The target is a bacterial DUF1643 domain-containing protein: MEILPVRQVVRCVPETYGTHRYLLEVRLREEALSGPRLAVILKNPSTASAVKSDPTIGKVEAWARRRNFATLLYVNLFAVRSTRPTPLNDWDYTYAVGPENDFYIREAAAQADTVVVAWGNSNGIDPARYDRRIREVLALLDGYRLQTVGEPTRRGYPRHGLLWNNEPELRDFSYFG

The starting design is a 74-residue minibinder: MTIREELEALIERLRRVGAGDYSQIFIIEEEVSDIIEDDAVFAEFDRLLNRYQDDGGSEADFEAIARLLRRAGR

Modelled complex:
Amino acid sequence: MEILPVRQVVRCVPETYGTHRYLLEVRLREEALSGPRLAVILKNPSTASAVKSDPTIGKVEAWARRRNFATLLYVNLFAVRSTRPTPLNDWDYTYAVGPENDFYIREAAAQADTVVVAWGNSNGIDPARYDRRIREVLALLDGYRLQTVGEPTRRGYPRHGLLWNNEPELRDFSYFG
Amino acid sequence: MTIREELEALIERLRRVGAGDYSQIFIIEEEVSDIIEDDAVFAEFDRLLNRYQDDGGSEADFEAIARLLRRAGR
Repeated sequence: MEILPVRQVVRCVPETYGTHRYLLEVRLREEALSGPRLAVILKNPSTASAVKSDPTIGKVEAWARRRNFATLLYVNLFAVRSTRPTPLNDWDYTYAVGPENDFYIREAAAQADTVVVAWGNSNGIDPARYDRRIREVLALLDGYRLQTVGEPTRRGYPRHGLLWNNEPELRDFSYFG
Repeated sequence: MTIREELEALIERLRRVGAGDYSQIFIIEEEVSDIIEDDAVFAEFDRLLNRYQDDGGSEADFEAIARLLRRAGR
């Protein structure tokens, strides 16, 4: 029988709920126990608050616990909150990305022992806009070992965290976009 | 499993989960995106799916989605 799992939101940036979320940092172990740090790069945050559970975050955390990660750092291709991807086409590109997003993506990668990309297919986001952002983020992360959970999508993107399951292994990421 | 069979399974799943289960709809849309290569067809699917969610899951919108996906699977 497993002990009730520790979960502590260490940081959510901005701290006050708003239009963007640049970083969510969650500790999965008791403070006295150190352990590996995982950065996960998703598509965009949902409209859920830092207190309210998000199904993607639940899936990612379940996977991370099985792999004994102590800390999760969530960042996104686009920092604007949206439940659905399609509205990202209607906002100005710089607004959708968020002016502080690149900084927090770099900071998350620098603090992580493992960096996983998990943004999924474009799903209605204009493909040129989506691929542009992916290439920008890959440039920010030049020199880091990037990994995925499970096989890529049929379109060659990394599986989105909501589609992870109990079996997938980490794999080296290769983008052919 | 054929593309037609995959799309039928996804149509059935969409009916089962309904318009209010946003995480399951996200999963369905990701899977449809993997199957439908025609960007114009996918754009229409996305438009109908948005409308279906916005109108609380009307039968008319569900049937429009099903017709589109069945046509795409031919």

The site is made mostly of loops. The target's Pro55, Leu162 and Leu163 sit in helices and offer nonpolar surface, while its loops supply polar groups, including Thr83, Asn121, Asn123 and His160, and the positive charges of Arg84, Arg154, Arg155 and Arg159. The binder lays helix 2 across this surface, with helix 3 reaching the target's Arg84. All structures and outcomes here are computed, and none comes from a binding measurement.

Each step modifies the current lead, the best design up to that point. Substitutions are always in the binder.

Does tryptophan in place of Asp34, with glutamate in place of Asn50, leave binding unchanged?

Prediction: No, binding goes down. In helix 2, Asp34 forms a salt bridge with the target's Arg159 and hydrogen bonds with its Asn121 and Arg154 backbone. In helix 3, Asn50 hydrogen-bonds to target Arg84. The variant cannot be placed reliably, so its contacts are unknown. Trading a small acid for a bulky ring among arginines is a plausible cause.

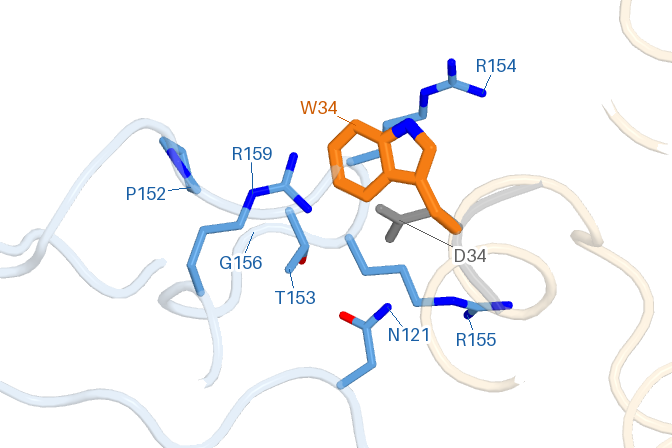
Tryptophan (orange) in place of Asp34 (gray), overlaid on the earlier pose, with target residues including Asn121, Arg154 and Arg159 in blue. Dashes in these pictures mark polar contacts in a single prediction; the text goes by what most predictions agree on, which may be fewer bonds.

Would a variant with leucine in place of Tyr22 and tryptophan in place of Gln53 bind less well than the current lead?

Prediction: No, about as well. Tyr22 in helix 2 rests against the target's Thr83, and Gln53 in helix 3 against its Arg84. Neither replacement keeps a steady contact. Changes elsewhere may compensate, including a new salt bridge from binder Asp34 to target Arg154. The starting design remains the lead.

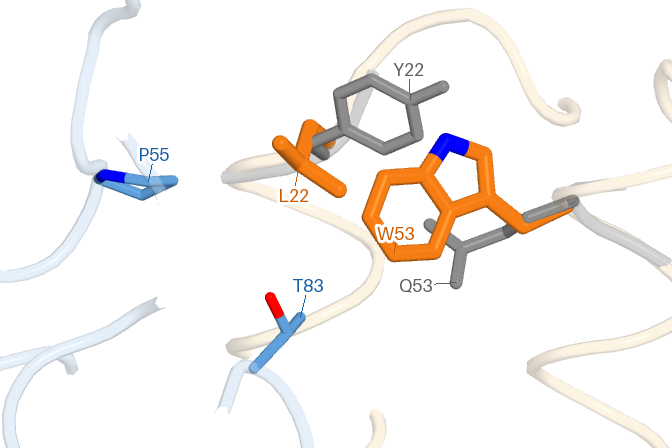
Leucine in place of Tyr22 and tryptophan in place of Gln53, with the old binder overlaid on the new pose and target Pro55 and Thr83 shown.

If you try lysine in place of Leu49 and glutamate in place of Asn50, what outcome do you anticipate?

Prediction: Essentially no change in binding. Glu50 exchanges a hydrogen bond to the target's Arg84 for a salt bridge. Its helix 3 neighbor Lys49 only grazes that arginine, where Leu49 has no steady contact. A new charge pair need not bring a net gain, and neither substitution is kept.

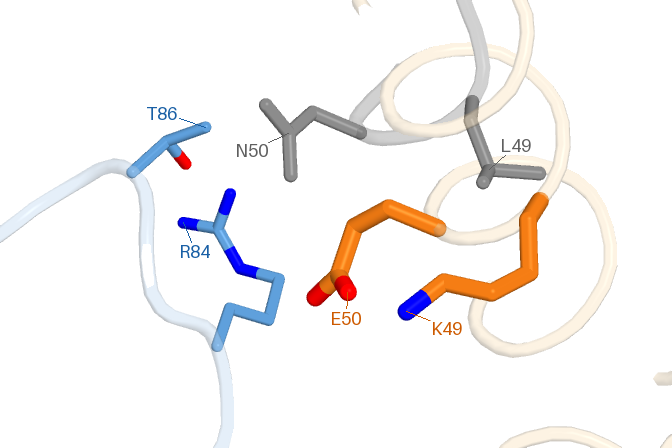
Lysine in place of Leu49 and glutamate in place of Asn50, with target Arg84 and Thr86.

Where does valine in place of Glu29 belong: stronger binder, weaker binder, or no change?

Prediction: No change. Both side chains lie against the target's Asn123 from helix 2, which suggests that this contact does not need a negative charge. The current lead keeps its glutamate.

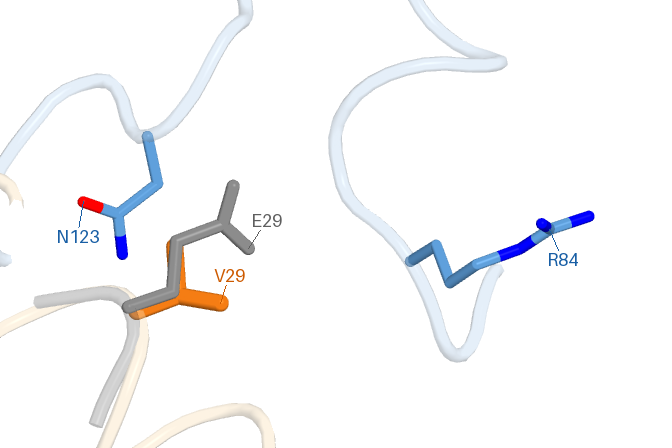
Valine in place of Glu29, with target Arg84 and Asn123.

Should leucine in place of Phe26, with valine in place of Ile36, be considered a gain-of-binding variant?

Prediction: Yes, it gains binding. Phe26 in helix 2 touches the target's His160 and Leu162, whereas Leu26 meets its Pro55, as binder Tyr22 now does too. Val36, in a loop, preserves the backbone hydrogen bond to target Arg155. Smaller side chains may let the helix settle better, though neither substitution can be credited alone. Both are carried forward.

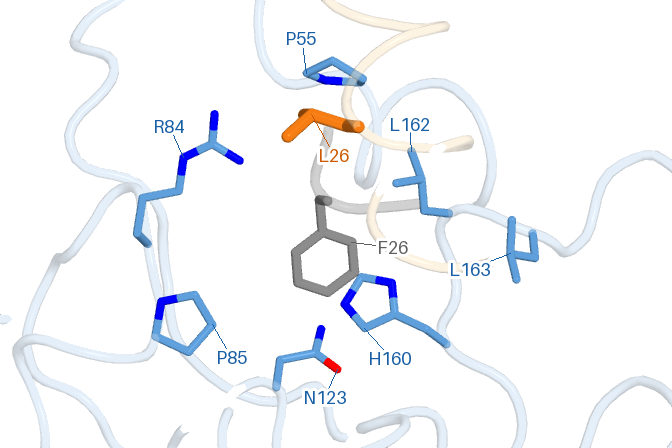
Leucine in place of Phe26, with target Pro55, His160 and Leu162.

Does aspartate in place of both Ile27 and Glu30 make the binder less effective?

Prediction: Yes, far less effective. In the middle of helix 2, Ile27 covers the target's Leu162 and Leu163, while Glu30 hydrogen-bonds to its Asn123 and touches its His160 and Leu163. No dependable binding arrangement emerges for the variant. Putting a charge against leucines is probably costly, and the shorter Asp30 may also fall short of its polar partners.

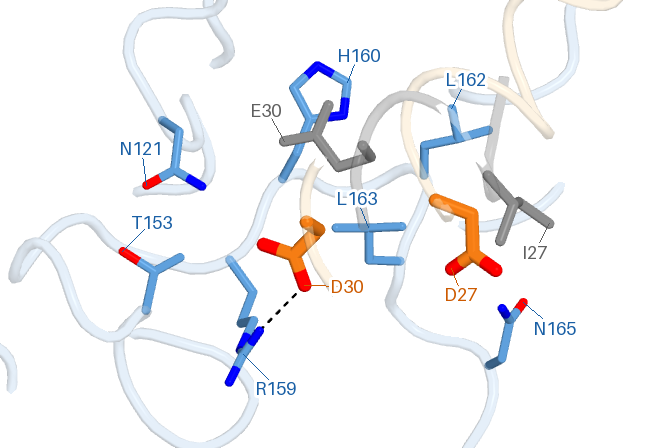
Aspartate in place of both Ile27 and Glu30, with target His160, Leu162 and Leu163.

Is binding unchanged with proline in place of Asp46 and serine in place of Asp55?

Prediction: No, binding goes up. Asp46 in helix 3 forms a salt bridge with the target's Arg84 in the current lead. With Pro46 the binder shifts, the proline meeting target Asn123 and binder Tyr22 moving onto target Thr83 and Arg84. Binder position 55 has no steady contact before or after. Proline often disrupts helices, but here it may encourage a better fit, although its effect is not isolated. Both substitutions join the lead.

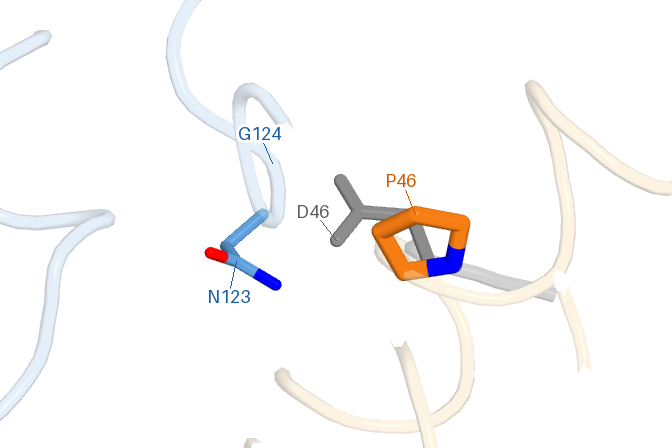
Proline in place of Asp46, with the old binder overlaid on the new pose and target Asn123 and Gly124 shown.

Would the variant with leucine in place of Glu30 bind less well than the current lead?

Prediction: Yes, less well. Glu30 now forms a salt bridge with the target's Arg159 and a hydrogen bond to its His160 backbone. Leucine nestles against target His160, Leu162 and Leu163 but can make neither bond. This single substitution suggests that nonpolar contact cannot replace glutamate's polar tip here.

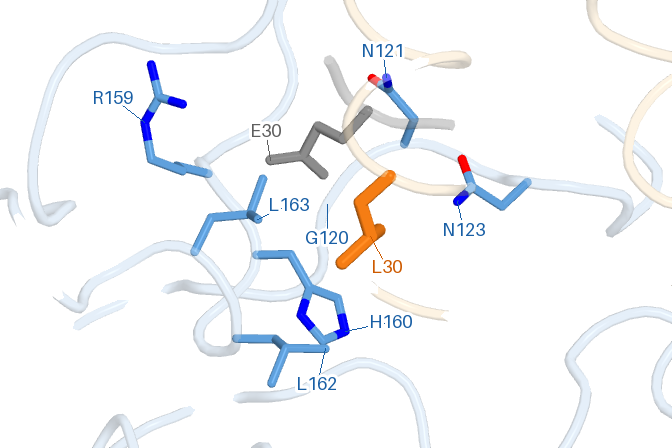
Leucine in place of Glu30, with target Arg159, His160, Leu162 and Leu163.

What would you expect from alanine in place of Glu30 together with glutamate in place of Asp34?

Prediction: A decline in binding. The binder shifts, and Ala30 retains only a contact with the target's Leu163. Glu34 still pairs with target Arg159 but loses aspartate's hydrogen bonds to target Arg154. Both positions give up polar interactions, so either could be responsible.

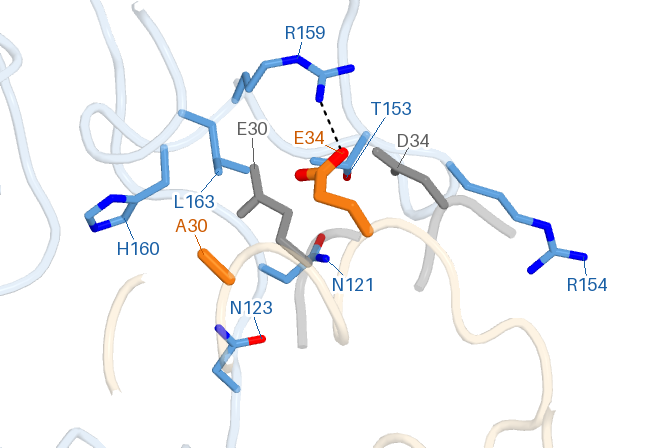
Alanine in place of Glu30 and glutamate in place of Asp34, with target Arg154, Arg159 and Leu163.

How would you sort methionine in place of Leu26 plus asparagine in place of Asp38: stronger binder, weaker binder, or no change?

Prediction: Weaker binder. Met26 keeps leucine's contacts with the target's His160 and Leu162 but loses the one with its Asn123. Binder position 38, in a loop, only brushes target Arg155 in either form. Removing a negative charge near that arginine may matter, but the contacts do not settle the cause.

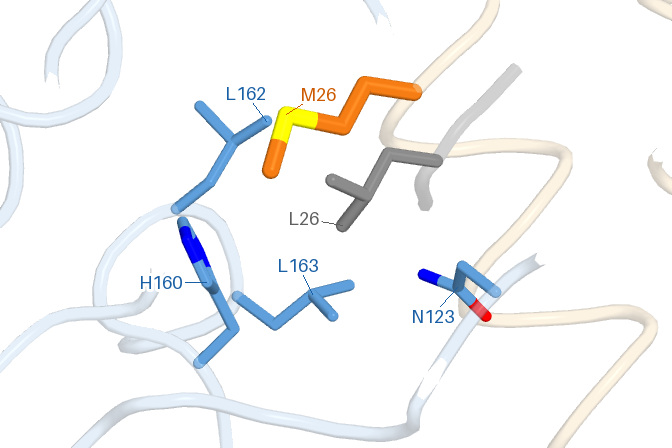
Methionine in place of Leu26, with target Asn123, His160 and Leu162.

Does aspartate in place of Ser23, with isoleucine in place of Val36, count as a gain of binding?

Prediction: No, it loses a great deal of binding. Ser23 in helix 2 fits against the target's Pro55 and Leu162, and Asp23 keeps only the proline contact. Ile36, the starting residue, makes a backbone hydrogen bond to target Arg155, where Val36 now just skims target Arg154. Charge beside nonpolar surface is a likely problem, though the isoleucine may contribute.

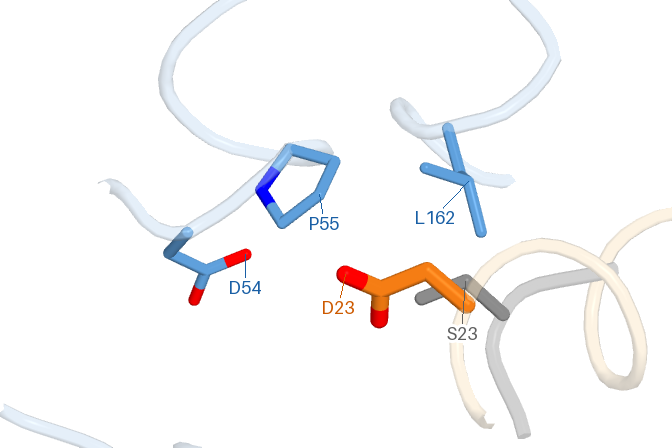
Aspartate in place of Ser23, with target Asp54, Pro55 and Leu162.

Does glutamine in place of Tyr22 render the binder less effective?

Prediction: Yes, less effective. Tyrosine lies against the target's Thr83 and Arg84. Glutamine stays by the threonine and hydrogen-bonds to its backbone, but loses the arginine. Binder Leu26 and Ile27 also lose contacts with the target's leucines, so the ring may help seat this end of helix 2 in the current lead, even though the starting design tolerates leucine here in a paired substitution.

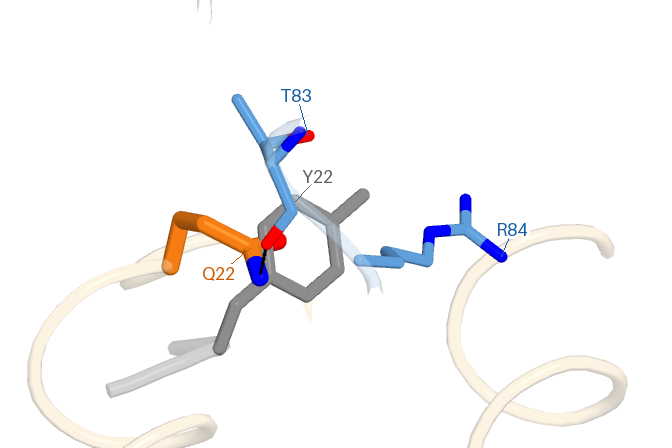
Glutamine in place of Tyr22, with target Thr83 and Arg84.

Does binding stay the same with glutamate in place of Asp34 and methionine in place of Ile35?

Prediction: No, it goes down. Glu34 preserves the salt bridge to the target's Arg159 and the hydrogen bonds to its Arg154, while binder position 35 remains marginal at the end of helix 2. Binder Glu30 moves from target Arg159 toward Asn121 and Asn123. The longer acid at position 34 may fit less comfortably, but the contacts offer no clear explanation.

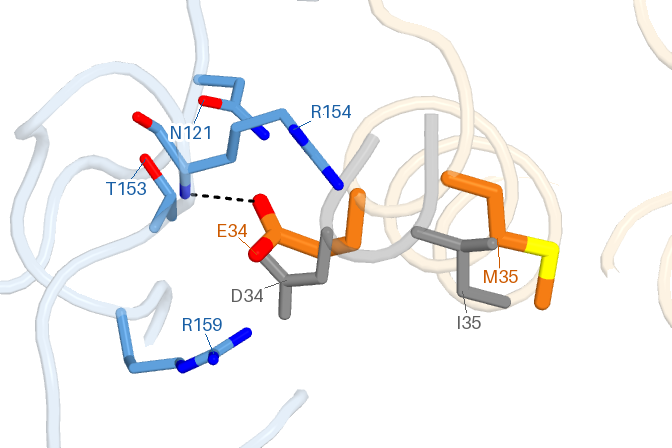
Glutamate in place of Asp34 and methionine in place of Ile35, with target Thr153, Arg154 and Arg159.

Would methionine in place of Leu26 and aspartate in place of Glu31 give weaker binding than the current lead?

Prediction: No, the variant binds about as well. Met26 again keeps the target's His160 and Leu162 while losing its Asn123, and either acid at binder position 31 scarcely reaches target Leu163. Methionine therefore seems tolerable. Binder Glu30 also leaves target Arg159 without a net penalty, suggesting that this particular pairing is dispensable. The lead is unchanged.

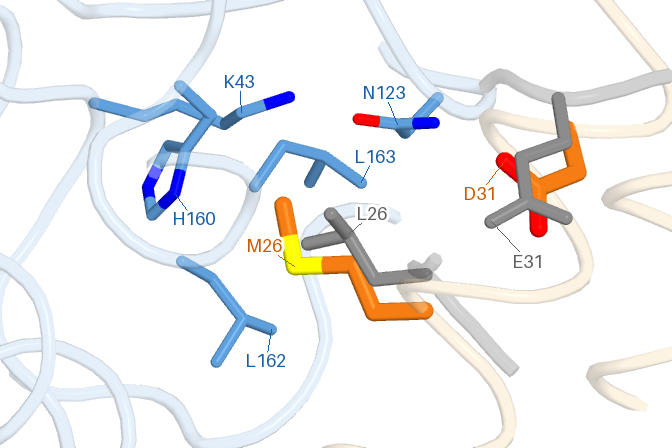
Methionine in place of Leu26 and aspartate in place of Glu31, with target His160, Leu162 and Leu163.

If you try aspartate in place of Ser23 and histidine in place of Glu30, what happens to binding?

Prediction: It declines. Asp23 again keeps the target's Pro55 and loses its Leu162. His30 hydrogen-bonds to target Asn123 and touches the nearby leucines, but lacks glutamate's negative charge and its bonds to target Arg159 and His160. Binder Tyr22 loses its contacts too. Either substitution could account for the drop.

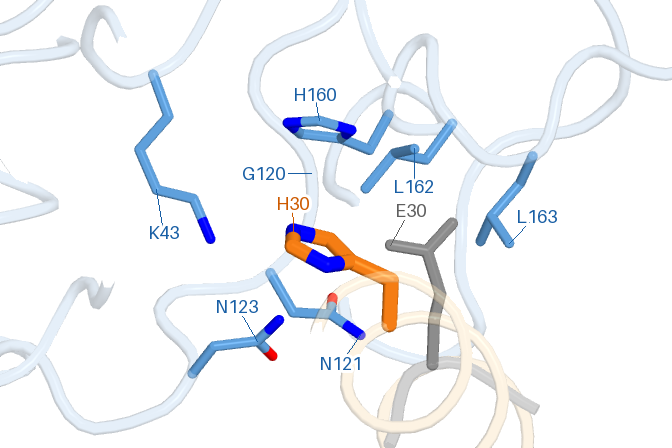
Histidine in place of Glu30, with target Asn123, His160, Leu162 and Leu163.

Is a design with aspartate in place of both Ile27 and Glu37 stronger, weaker, or unchanged?

Prediction: A much weaker binder. The substitutions remove the isoleucine covering the target's Leu162 and Leu163 and shorten a loop residue that leans on its Arg154. The variant's position on the target is too uncertain to assign contacts. Asp27 now features in large losses with different partners, which points to a need for nonpolar contact there.

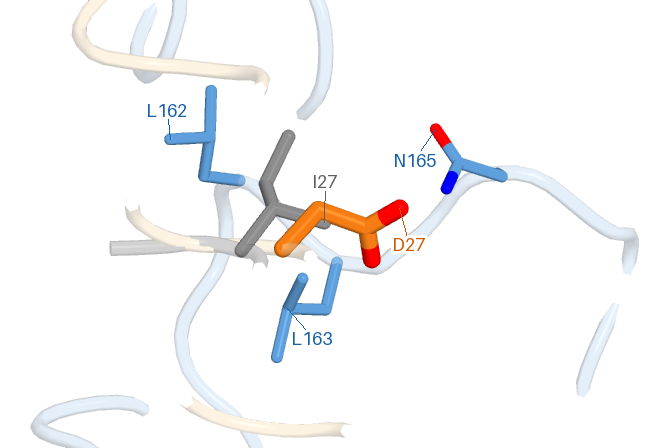
Aspartate in place of Ile27, with target Leu162, Leu163 and Asn165.

Should phenylalanine in place of Ser23, with leucine in place of Glu29, be considered a gain-of-binding variant?

Prediction: No, it loses binding. Phe23 touches the target's Pro55 but, unlike serine, misses its Leu162. Leu29 meets target Pro85 and Asn123 while giving up glutamate's hydrogen bond to the latter. Since valine at binder position 29 is neutral in an earlier step, excess bulk at position 23 is the likelier cause.

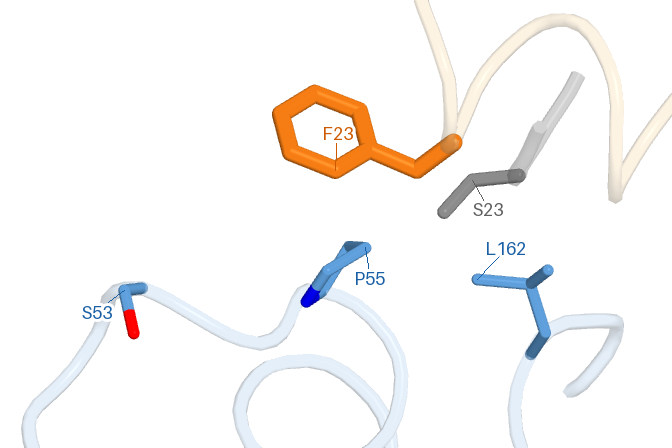
Phenylalanine in place of Ser23, with target Ser53, Pro55 and Leu162.

Does asparagine in place of Ser33 make the binder less effective?

Prediction: No, more effective. Ser33 in helix 2 lightly contacts the target's Asn121 and Arg154, and asparagine extends these glancing contacts to its Asn123 and Arg155. Binder Glu30 trades target Arg159 for hydrogen bonds to target Asn121 and Asn123. That trade also occurs in steps without a gain, so the contacts do not fully explain this one. The substitution is kept.

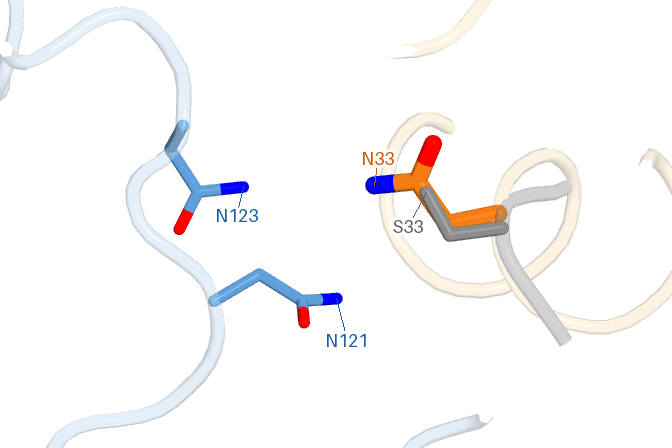
Asparagine in place of Ser33, with target Asn121 and Asn123.

The best design overall carries Leu26, Asn33, Val36, Pro46 and Ser55. Its interface is modelled with confidence, and it is predicted to bind far better than the start: MTIREELEALIERLRRVGAGDYSQILIIEEEVNDIVEDDAVFAEFPRLLNRYQDSGGSEADFEAIARLLRRAGR

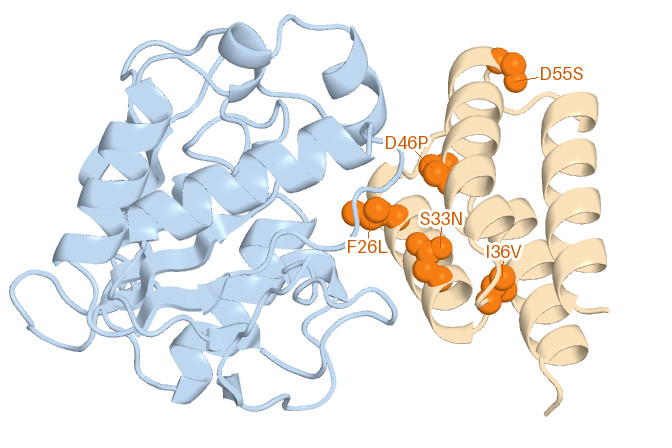
The final complex, with the target pale blue, the binder pale orange and side chains that differ from the start as orange spheres.

What does this target want from a binder?

The predictions favor a helix 2 that matches nonpolar surface at one end and polar loops at the other. Against the target's Pro55, Leu162 and Leu163, they favor a small, uncharged residue at binder position 23 and nonpolar side chains at 26 and 27, with binder Tyr22 resting on target Thr83 and Arg84. Further along, they favor glutamate at 30 to reach target Asn121 and Asn123, asparagine at 33, and aspartate at 34 to pair with target Arg159.

Around this core, binder Glu37, Asp39 and Asp54 pair with target Arg154, Arg155 and Arg84, respectively, while binder Phe42 and Pro46 lie against the loop bearing the target's asparagines. Leu26 with Val36, and Pro46 with Ser55, are supported only as pairs.

The predictions disfavor replacing Glu30 with leucine or Tyr22 with glutamine. On the less direct evidence of paired substitutions, they also argue against aspartate at 23 or 27, a bulky ring at 23, the other replacements tried at 30, and larger side chains at 34.